How does a small protein grip a surface where greasy and charged side chains sit next to each other? It has to cover the first kind without stranding the second away from water. Here the surface belongs to the bacterial ribosome assembly RNA-binding protein YhbY, and the binder is a 91-residue minibinder. All structures and binding outcomes below are a model's predictions, not measurements.

The target sequence is: MLNGMERTRLRGEAHHLKPIVIVGENGITEGLILAVHEALCQHELIKIRMHDPEDKHAAAEQLATEAHAVLLGLRGHTVILYRPFLKI

The starting binder is: MSKKERRKRFLSYAKVLRRLLKKAKKKKGKGETLSVTISGDDVEITFTFEASDKKELARLVRNGLYLLKIIGIKFKRSKALKKLLKKKKRR

Backbone model:
Amino acid sequence: MLNGMERTRLRGEAHHLKPIVIVGENGITEGLILAVHEALCQHELIKIRMHDPEDKHAAAEQLATEAHAVLLGLRGHTVILYRPFLKI
Amino acid sequence: MSKKERRKRFLSYAKVLRRLLKKAKKKKGKGETLSVTISGDDVEITFTFEASDKKELARLVRNGLYLLKIIGIKFKRSKALKKLLKKKKRR
Repeated sequence: MLNGMERTRLRGEAHHLKPIVIVGENGITEGLILAVHEALCQHELIKIRMHDPEDKHAAAEQLATEAHAVLLGLRGHTVILYRPFLKI
Repeated sequence: MSKKERRKRFLSYAKVLRRLLKKAKKKKGKGETLSVTISGDDVEITFTFEASDKKELARLVRNGLYLLKIIGIKFKRSKALKKLLKKKKRR
């Protein structure tokens, strides 16, 4: 779907973003996924901060899968997700 | 997934759509009345709104209705909304 150049560019754009969704102590809940979906409806590219995840790689993959988004990267405990808007 | 779980999921996404429509709703004058109906097993919800510019329509289509498509919630646009979306270029 995305090639390496596109991924690199998007990660560069994401560098300046602040996390707008935080995965708390309860982990990836239904409410969190709804918040992620709402954020992706407003922004194609978002950061999600995770609080002390048990398995950060598994959590990042779950977030991307459940949000129907591309996992662009995982930096420390911060996940970068991309879901392009549908053109009208 | 049980009937209870499907209804709860449907209502949760209905709330997301409602919030998106609130954020997208900016009108500078009277616009045409538009609606979207979303359908669950035995529940329907109709959202009525006014949108007089293309940016509000883009927000509805791109952000809310696309989400419903990818998660599998059926929706039906009013004839007026379909008509306005059809005015987009074909060439």

The binder's first helix lies along the target's helical stretch from Leu34 to Gln42, and its second helix also reaches the target's loop around Leu86. Every mutation is in the binder, and each candidate is made from and compared with the current lead, initially the starting design.

What happens when arginine 62, which packs on the target's Leu86, changes to histidine, and lysine 88, which grazes the target's Ile88, changes to glutamate? The candidate is a far poorer predicted binder, with no reliable placement on the target. Histidine may not replace arginine's long carbon stem, though the charge reversal could equally be responsible.

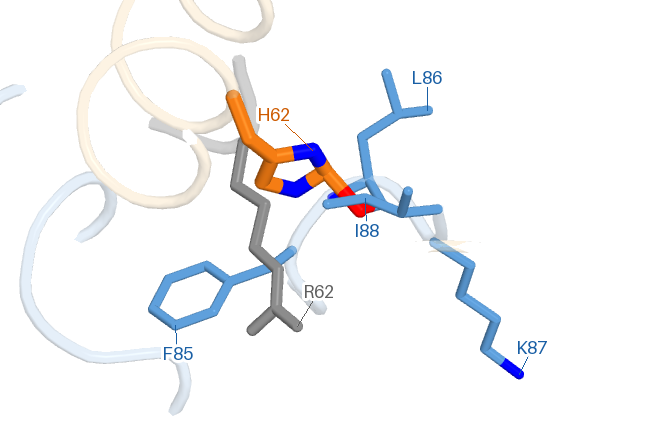
Arginine 62 to histidine near the target's Leu86 and Ile88, with the old side chain gray, the new one orange and target residues blue. In every panel, a dashed line is a polar contact in that particular model; the description keeps to bonds found in a majority of the models.

How about asparagine 63 to glutamine with lysine 89 to alanine? Asn63 packs on the target's Cys41 and hydrogen-bonds to its backbone, while Lys89 makes no lasting contact. This is a better predicted binder and becomes the current lead. Gln63 touches the target's Cys41 and Phe85 and hydrogen-bonds to the Leu86 backbone, so its extra carbon seems to bring the loop within reach. Ala89 meets the target's Ile88 and may also help, although the binder's Lys23 loses its hydrogen bond to the target's Gln42.

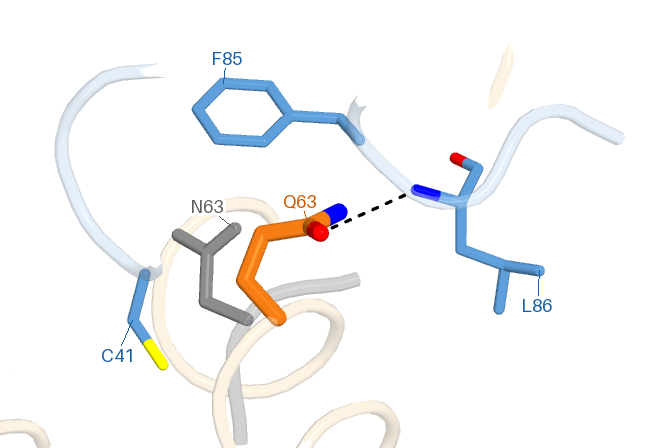
Asparagine 63 to glutamine, with the target's Cys41, Phe85 and Leu86.

Suppose leucine 20, which rests on the target's Cys41 and Gln42, goes to isoleucine, and isoleucine 71, with no steady target contact, goes to phenylalanine: what follows? A much poorer predicted binder results, without a dependable pose. The new ring might crowd the helices, but the two mutations cannot be separated.

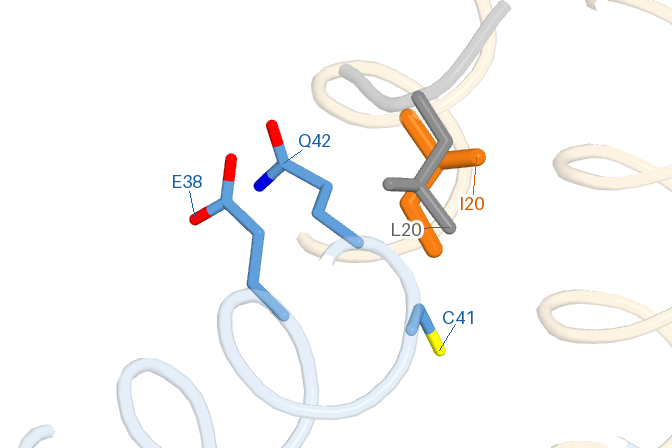
Leucine 20 to isoleucine, with the target's Glu38, Cys41 and Gln42.

What of tyrosine 13 to tryptophan and leucine 85 to arginine? Tyr13 packs on the target's Leu34 and His37 and hydrogen-bonds to the histidine; the binder's Leu85 has no regular target partner. The pair gives a far poorer predicted binder that finds no convincing position. Tryptophan lacks tyrosine's hydroxyl, and arginine may disturb the binder's own packing.

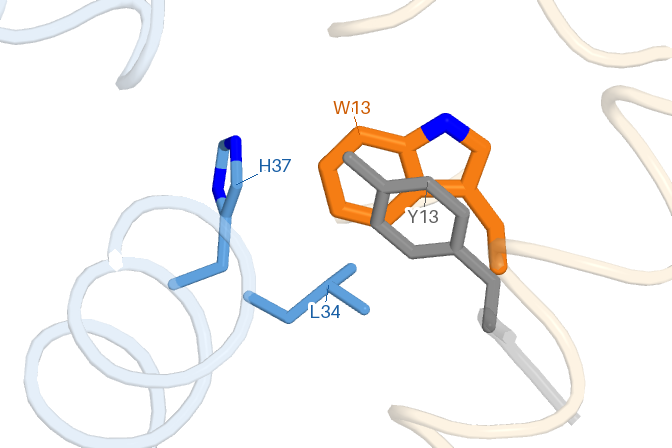
Tyrosine 13 to tryptophan, with the target's Leu34 and His37.

Valine 16 sits against the target's Leu34 and Glu38, and Gln63 links its Cys41 to the loop. What comes of valine 16 to phenylalanine with glutamine 63 to asparagine? The candidate is a much poorer predicted binder, its placement uncertain. Since the starting design docks with Asn63, the bulk of Phe16 is the likelier cause.

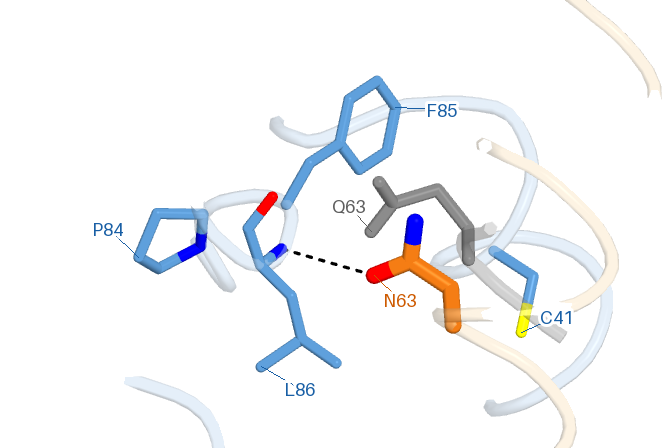
Glutamine 63 to asparagine, with the target's Cys41, Phe85 and Leu86.

Where do lysine 23 to phenylalanine and leucine 60 to alanine lead, given that both old residues pack on the target's Gln42? They make a far poorer predicted binder with no trustworthy pose. A ring cannot offer lysine's charge near the target's Glu38, and alanine may leave a gap.

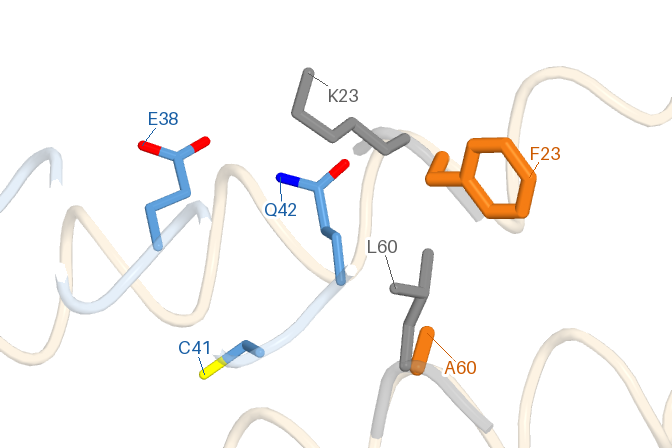
Lysine 23 to phenylalanine and leucine 60 to alanine, overlaid on the earlier design's pose by the target's Glu38, Cys41 and Gln42.

In the current lead, Arg62 only brushes the target's Leu86 and Ile88, and Lys88 holds no steady contact. What is the effect of arginine 62 to leucine and lysine 88 to methionine? The result is a better predicted binder, and both mutations are carried forward. Leu62 packs on both of those greasy residues, plausibly suiting them better than a charged group does, while Met88 grazes the target's Ile88. The binder also regains the Lys23 hydrogen bond to Gln42 and settles Ile70 on the target's Arg83, but its Lys8 loses a salt bridge to Glu30.

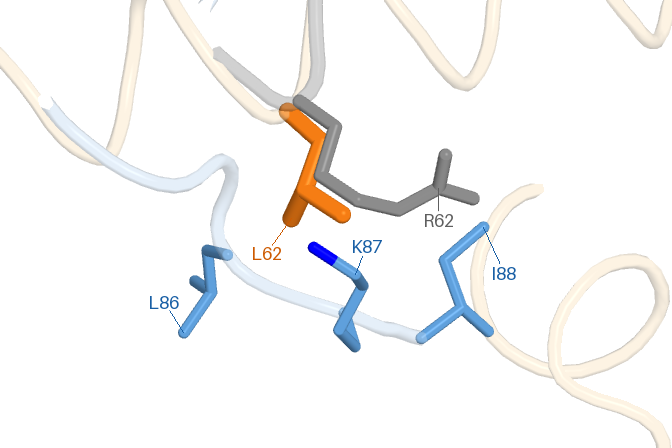
Arginine 62 to leucine, with the target's Leu86, Lys87 and Ile88.

How does serine 12 to arginine fare alongside leucine 20 to isoleucine? Ser12 touches the target's Leu34, and Leu20 its Cys41 and Gln42. This candidate is a far poorer predicted binder. Arg12 keeps the Leu34 contact and forms a salt bridge with the target's Glu30, but Ile20 misses Gln42 and the binder's Ile70 leaves Arg83. An exposed salt bridge may be worth little, though these contacts do not fully explain the drop.

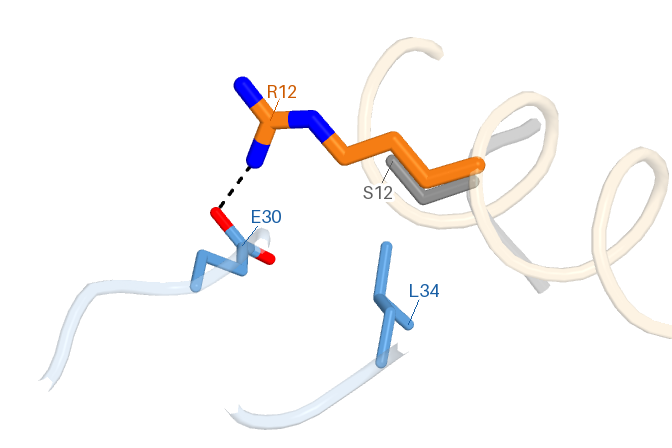
Serine 12 to arginine, with the target's Glu30 and Leu34.

What do leucine 20 to isoleucine and isoleucine 71 to phenylalanine do in this newer lead, where Leu20 still meets the target's Cys41 and Gln42 and Ile71 skims its His37 and His68? Again the pair yields a much poorer predicted binder with no settled pose. Crowding by the ring remains a possible cause.

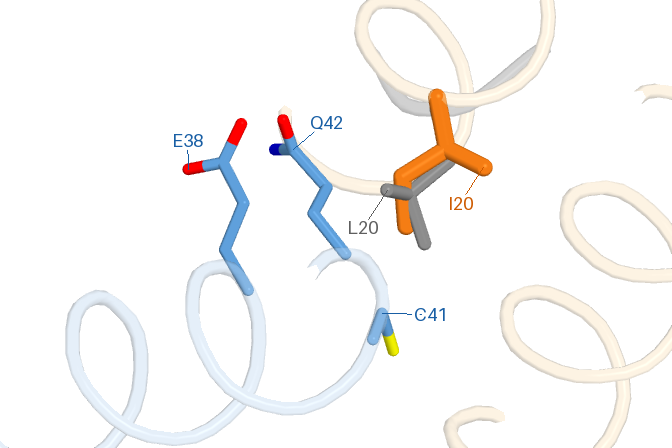
Leucine 20 to isoleucine, beside the target's Glu38, Cys41 and Gln42.

And if leucine 20 to isoleucine, at that same Cys41 and Gln42 patch, comes with alanine 51 to glycine, in a binder loop without steady target contact? This combination is a better predicted binder and takes over as the current lead. Ile20 touches only Cys41, Gly51 gains no partner, and the binder's Arg59 loses a hydrogen bond to the target's Gln42 backbone. The contacts do not explain the gain. Isoleucine can evidently be accommodated, which suggests that its earlier partners contributed to those losses.

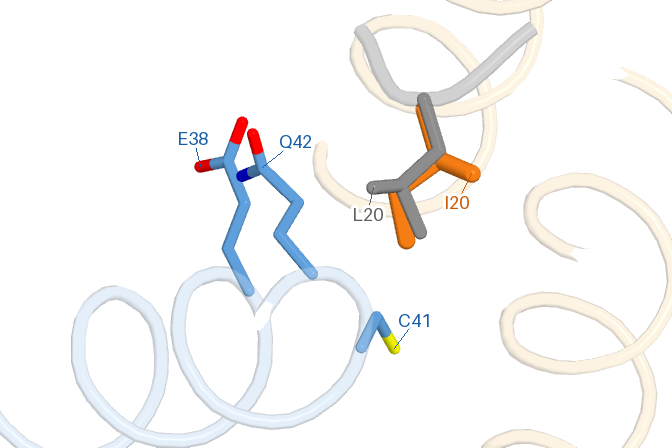
Leucine 20 to isoleucine, facing the target's Glu38, Cys41 and Gln42.

Lys23 now forms a salt bridge with the target's Glu38 and a hydrogen bond with Gln42, while Leu67 packs on its His37 and Cys41. What happens with lysine 23 to histidine and leucine 67 to isoleucine? A far poorer predicted binder emerges, with no reliable docking. Shorter, mostly neutral histidine probably cannot keep the salt bridge, and isoleucine's branch near the backbone may fit badly.

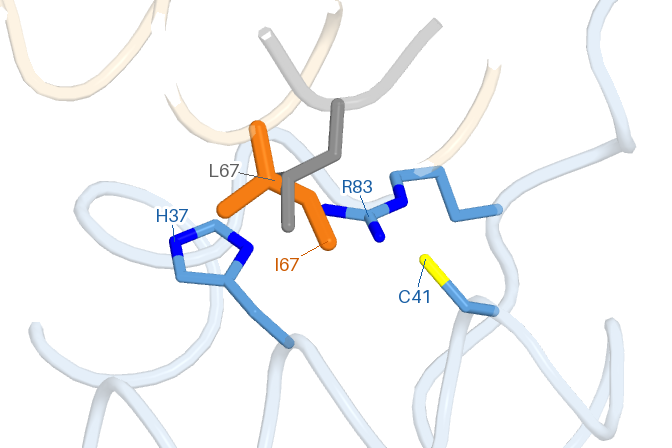
Leucine 67 to isoleucine, with the target's His37, Cys41 and Arg83.

What about serine 12 to methionine, next to the target's Leu34, with glutamine 63 to glycine, where the side chain spans its Cys41, Phe85 and Leu86? The candidate is a much poorer predicted binder whose position is unresolved. Glycine removes the bridging side chain and tends to loosen helices; methionine may also be too large.

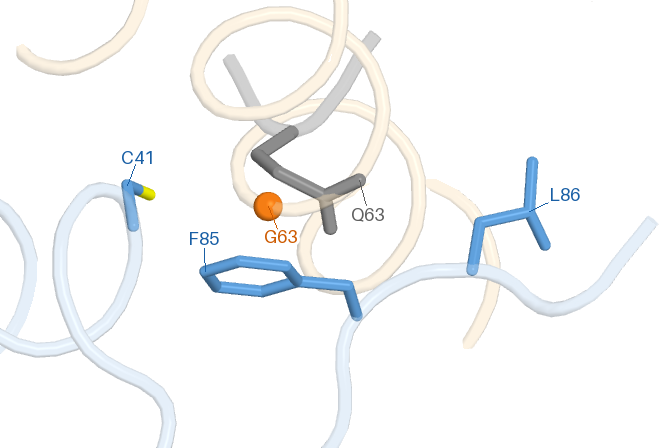
Glutamine 63 to glycine, with the target's Cys41, Phe85 and Leu86.

Tyr13 contacts the target's Leu34 and His37, and Leu60 its Gln42. How do tyrosine 13 to phenylalanine and leucine 60 to tryptophan turn out? Together they give a far poorer predicted binder, lacking a credible pose. Phenylalanine cannot make the hydroxyl's hydrogen bond to His37, and tryptophan may overfill its space.

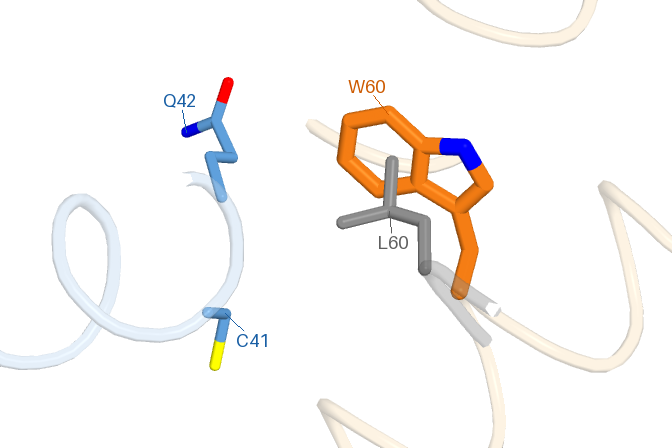
Leucine 60 to tryptophan, overlaid on the earlier design's pose by the target's Cys41 and Gln42.

What follows from lysine 23 to glutamate, facing the target's Glu38 and Gln42, and leucine 67 to proline, against its His37 and Cys41? This is a much poorer predicted binder, and no dependable complex forms in the model. Glutamate would be expected to repel Glu38, and proline to disrupt the second helix.

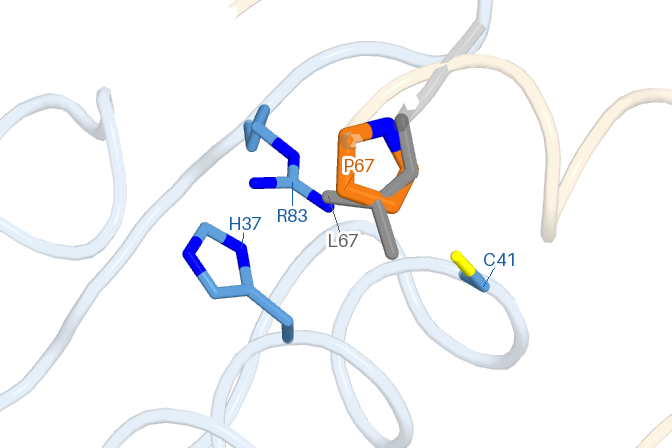
Leucine 67 to proline, overlaid on the earlier design's pose by the target's His37, Cys41 and Arg83.

How does the binder respond to leucine 62 to valine and leucine 85 to asparagine? Leu62 covers the target's Leu86 and Ile88, and the binder's Leu85 just reaches that isoleucine. It becomes a far poorer predicted binder with no clear placement. Valine may be too short, and asparagine may weaken the third helix.

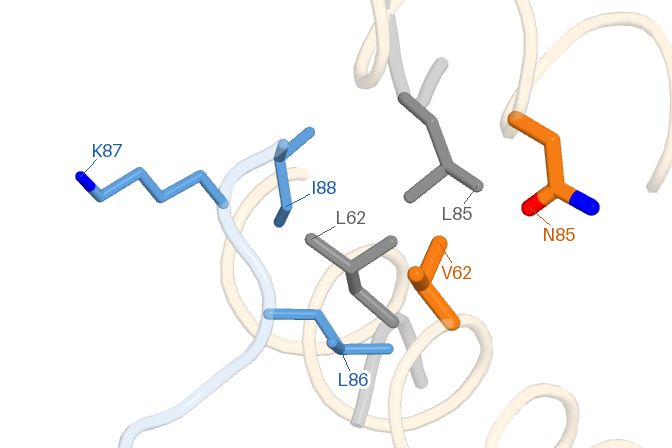
Leucine 62 to valine and leucine 85 to asparagine, with the target's Leu86, Lys87 and Ile88.

What if arginine 19, salt-bridged to the target's Glu38, and leucine 62, packed on its Leu86 and Ile88, both change to glutamine? The outcome is a much poorer predicted binder without a convincing pose. One mutation removes a charge pair and the other puts an amide on a greasy patch, so either could account for it.

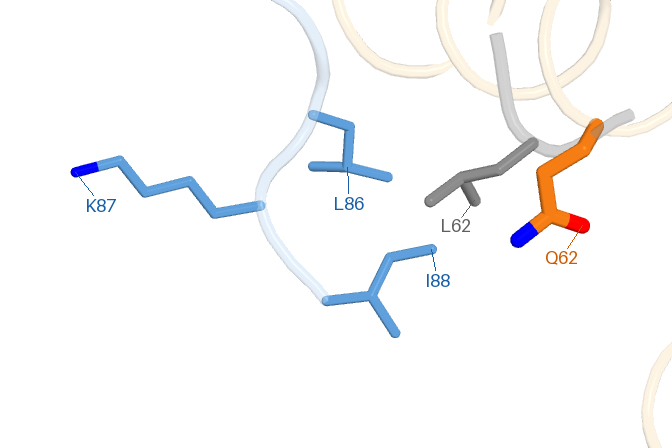
Leucine 62 to glutamine, with the target's Leu86, Lys87 and Ile88.

Val16 packs on the target's Leu34 and Glu38, and Gln63 hydrogen-bonds to its Leu86 backbone. What results from valine 16 to tyrosine with glutamine 63 to methionine? The candidate is a far poorer predicted binder that cannot be placed reliably. Tyrosine may crowd the helix contact, and methionine has roughly glutamine's reach but lacks its amide.

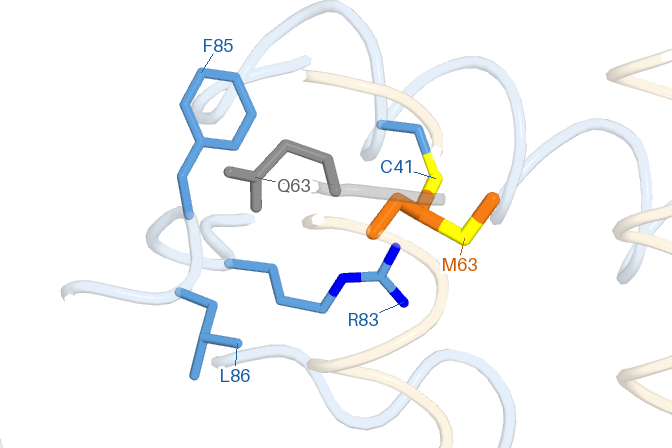
Glutamine 63 to methionine, with the target's Cys41, Phe85 and Leu86.

The best design overall carries Ile20, Gly51, Leu62, Gln63, Met88 and Ala89. It is a far better predicted binder than the starting design, and its interface is modelled with confidence.

Its sequence is: MSKKERRKRFLSYAKVLRRILKKAKKKKGKGETLSVTISGDDVEITFTFEGSDKKELARLVLQGLYLLKIIGIKFKRSKALKKLLKKMARR

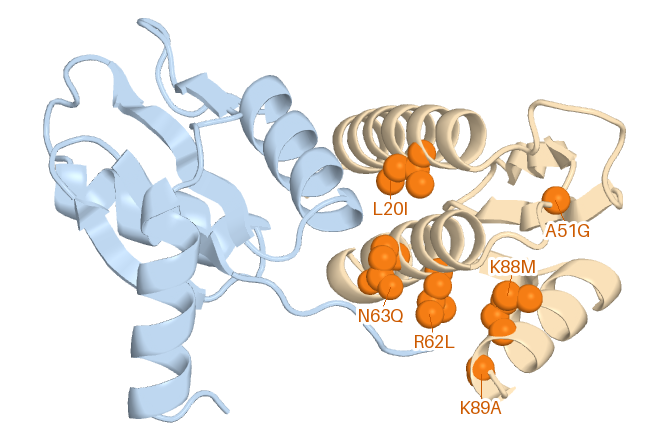
The final complex, with the target pale blue, the binder pale orange and side chains that differ from the start as orange spheres.

Because the mutations come in pairs, preferences at single positions remain inferences. Along the target's helix, the predictions favor compact binder residues at 12 and 16 against Leu34, Tyr13 hydrogen-bonded to His37, and long positive side chains at 19 and 23 for Glu38. Aliphatic residues at binder positions 20, 60 and 67 cover Cys41, Gln42 and His37, while Ile70 rests on the target's His68 and Arg83.

At the target's loop, the predictions favor a glutamine at binder position 63 that reaches the Leu86 backbone. They also favor nonpolar cover for Leu86 and Ile88 from the binder's Leu62, Tyr66, Met88 and Ala89. They argue against new aromatic bulk at binder positions 16, 60 and 71, losing the positive charges facing Glu38, shortening Leu62 or making it polar, and placing glycine or proline in the contacting helices.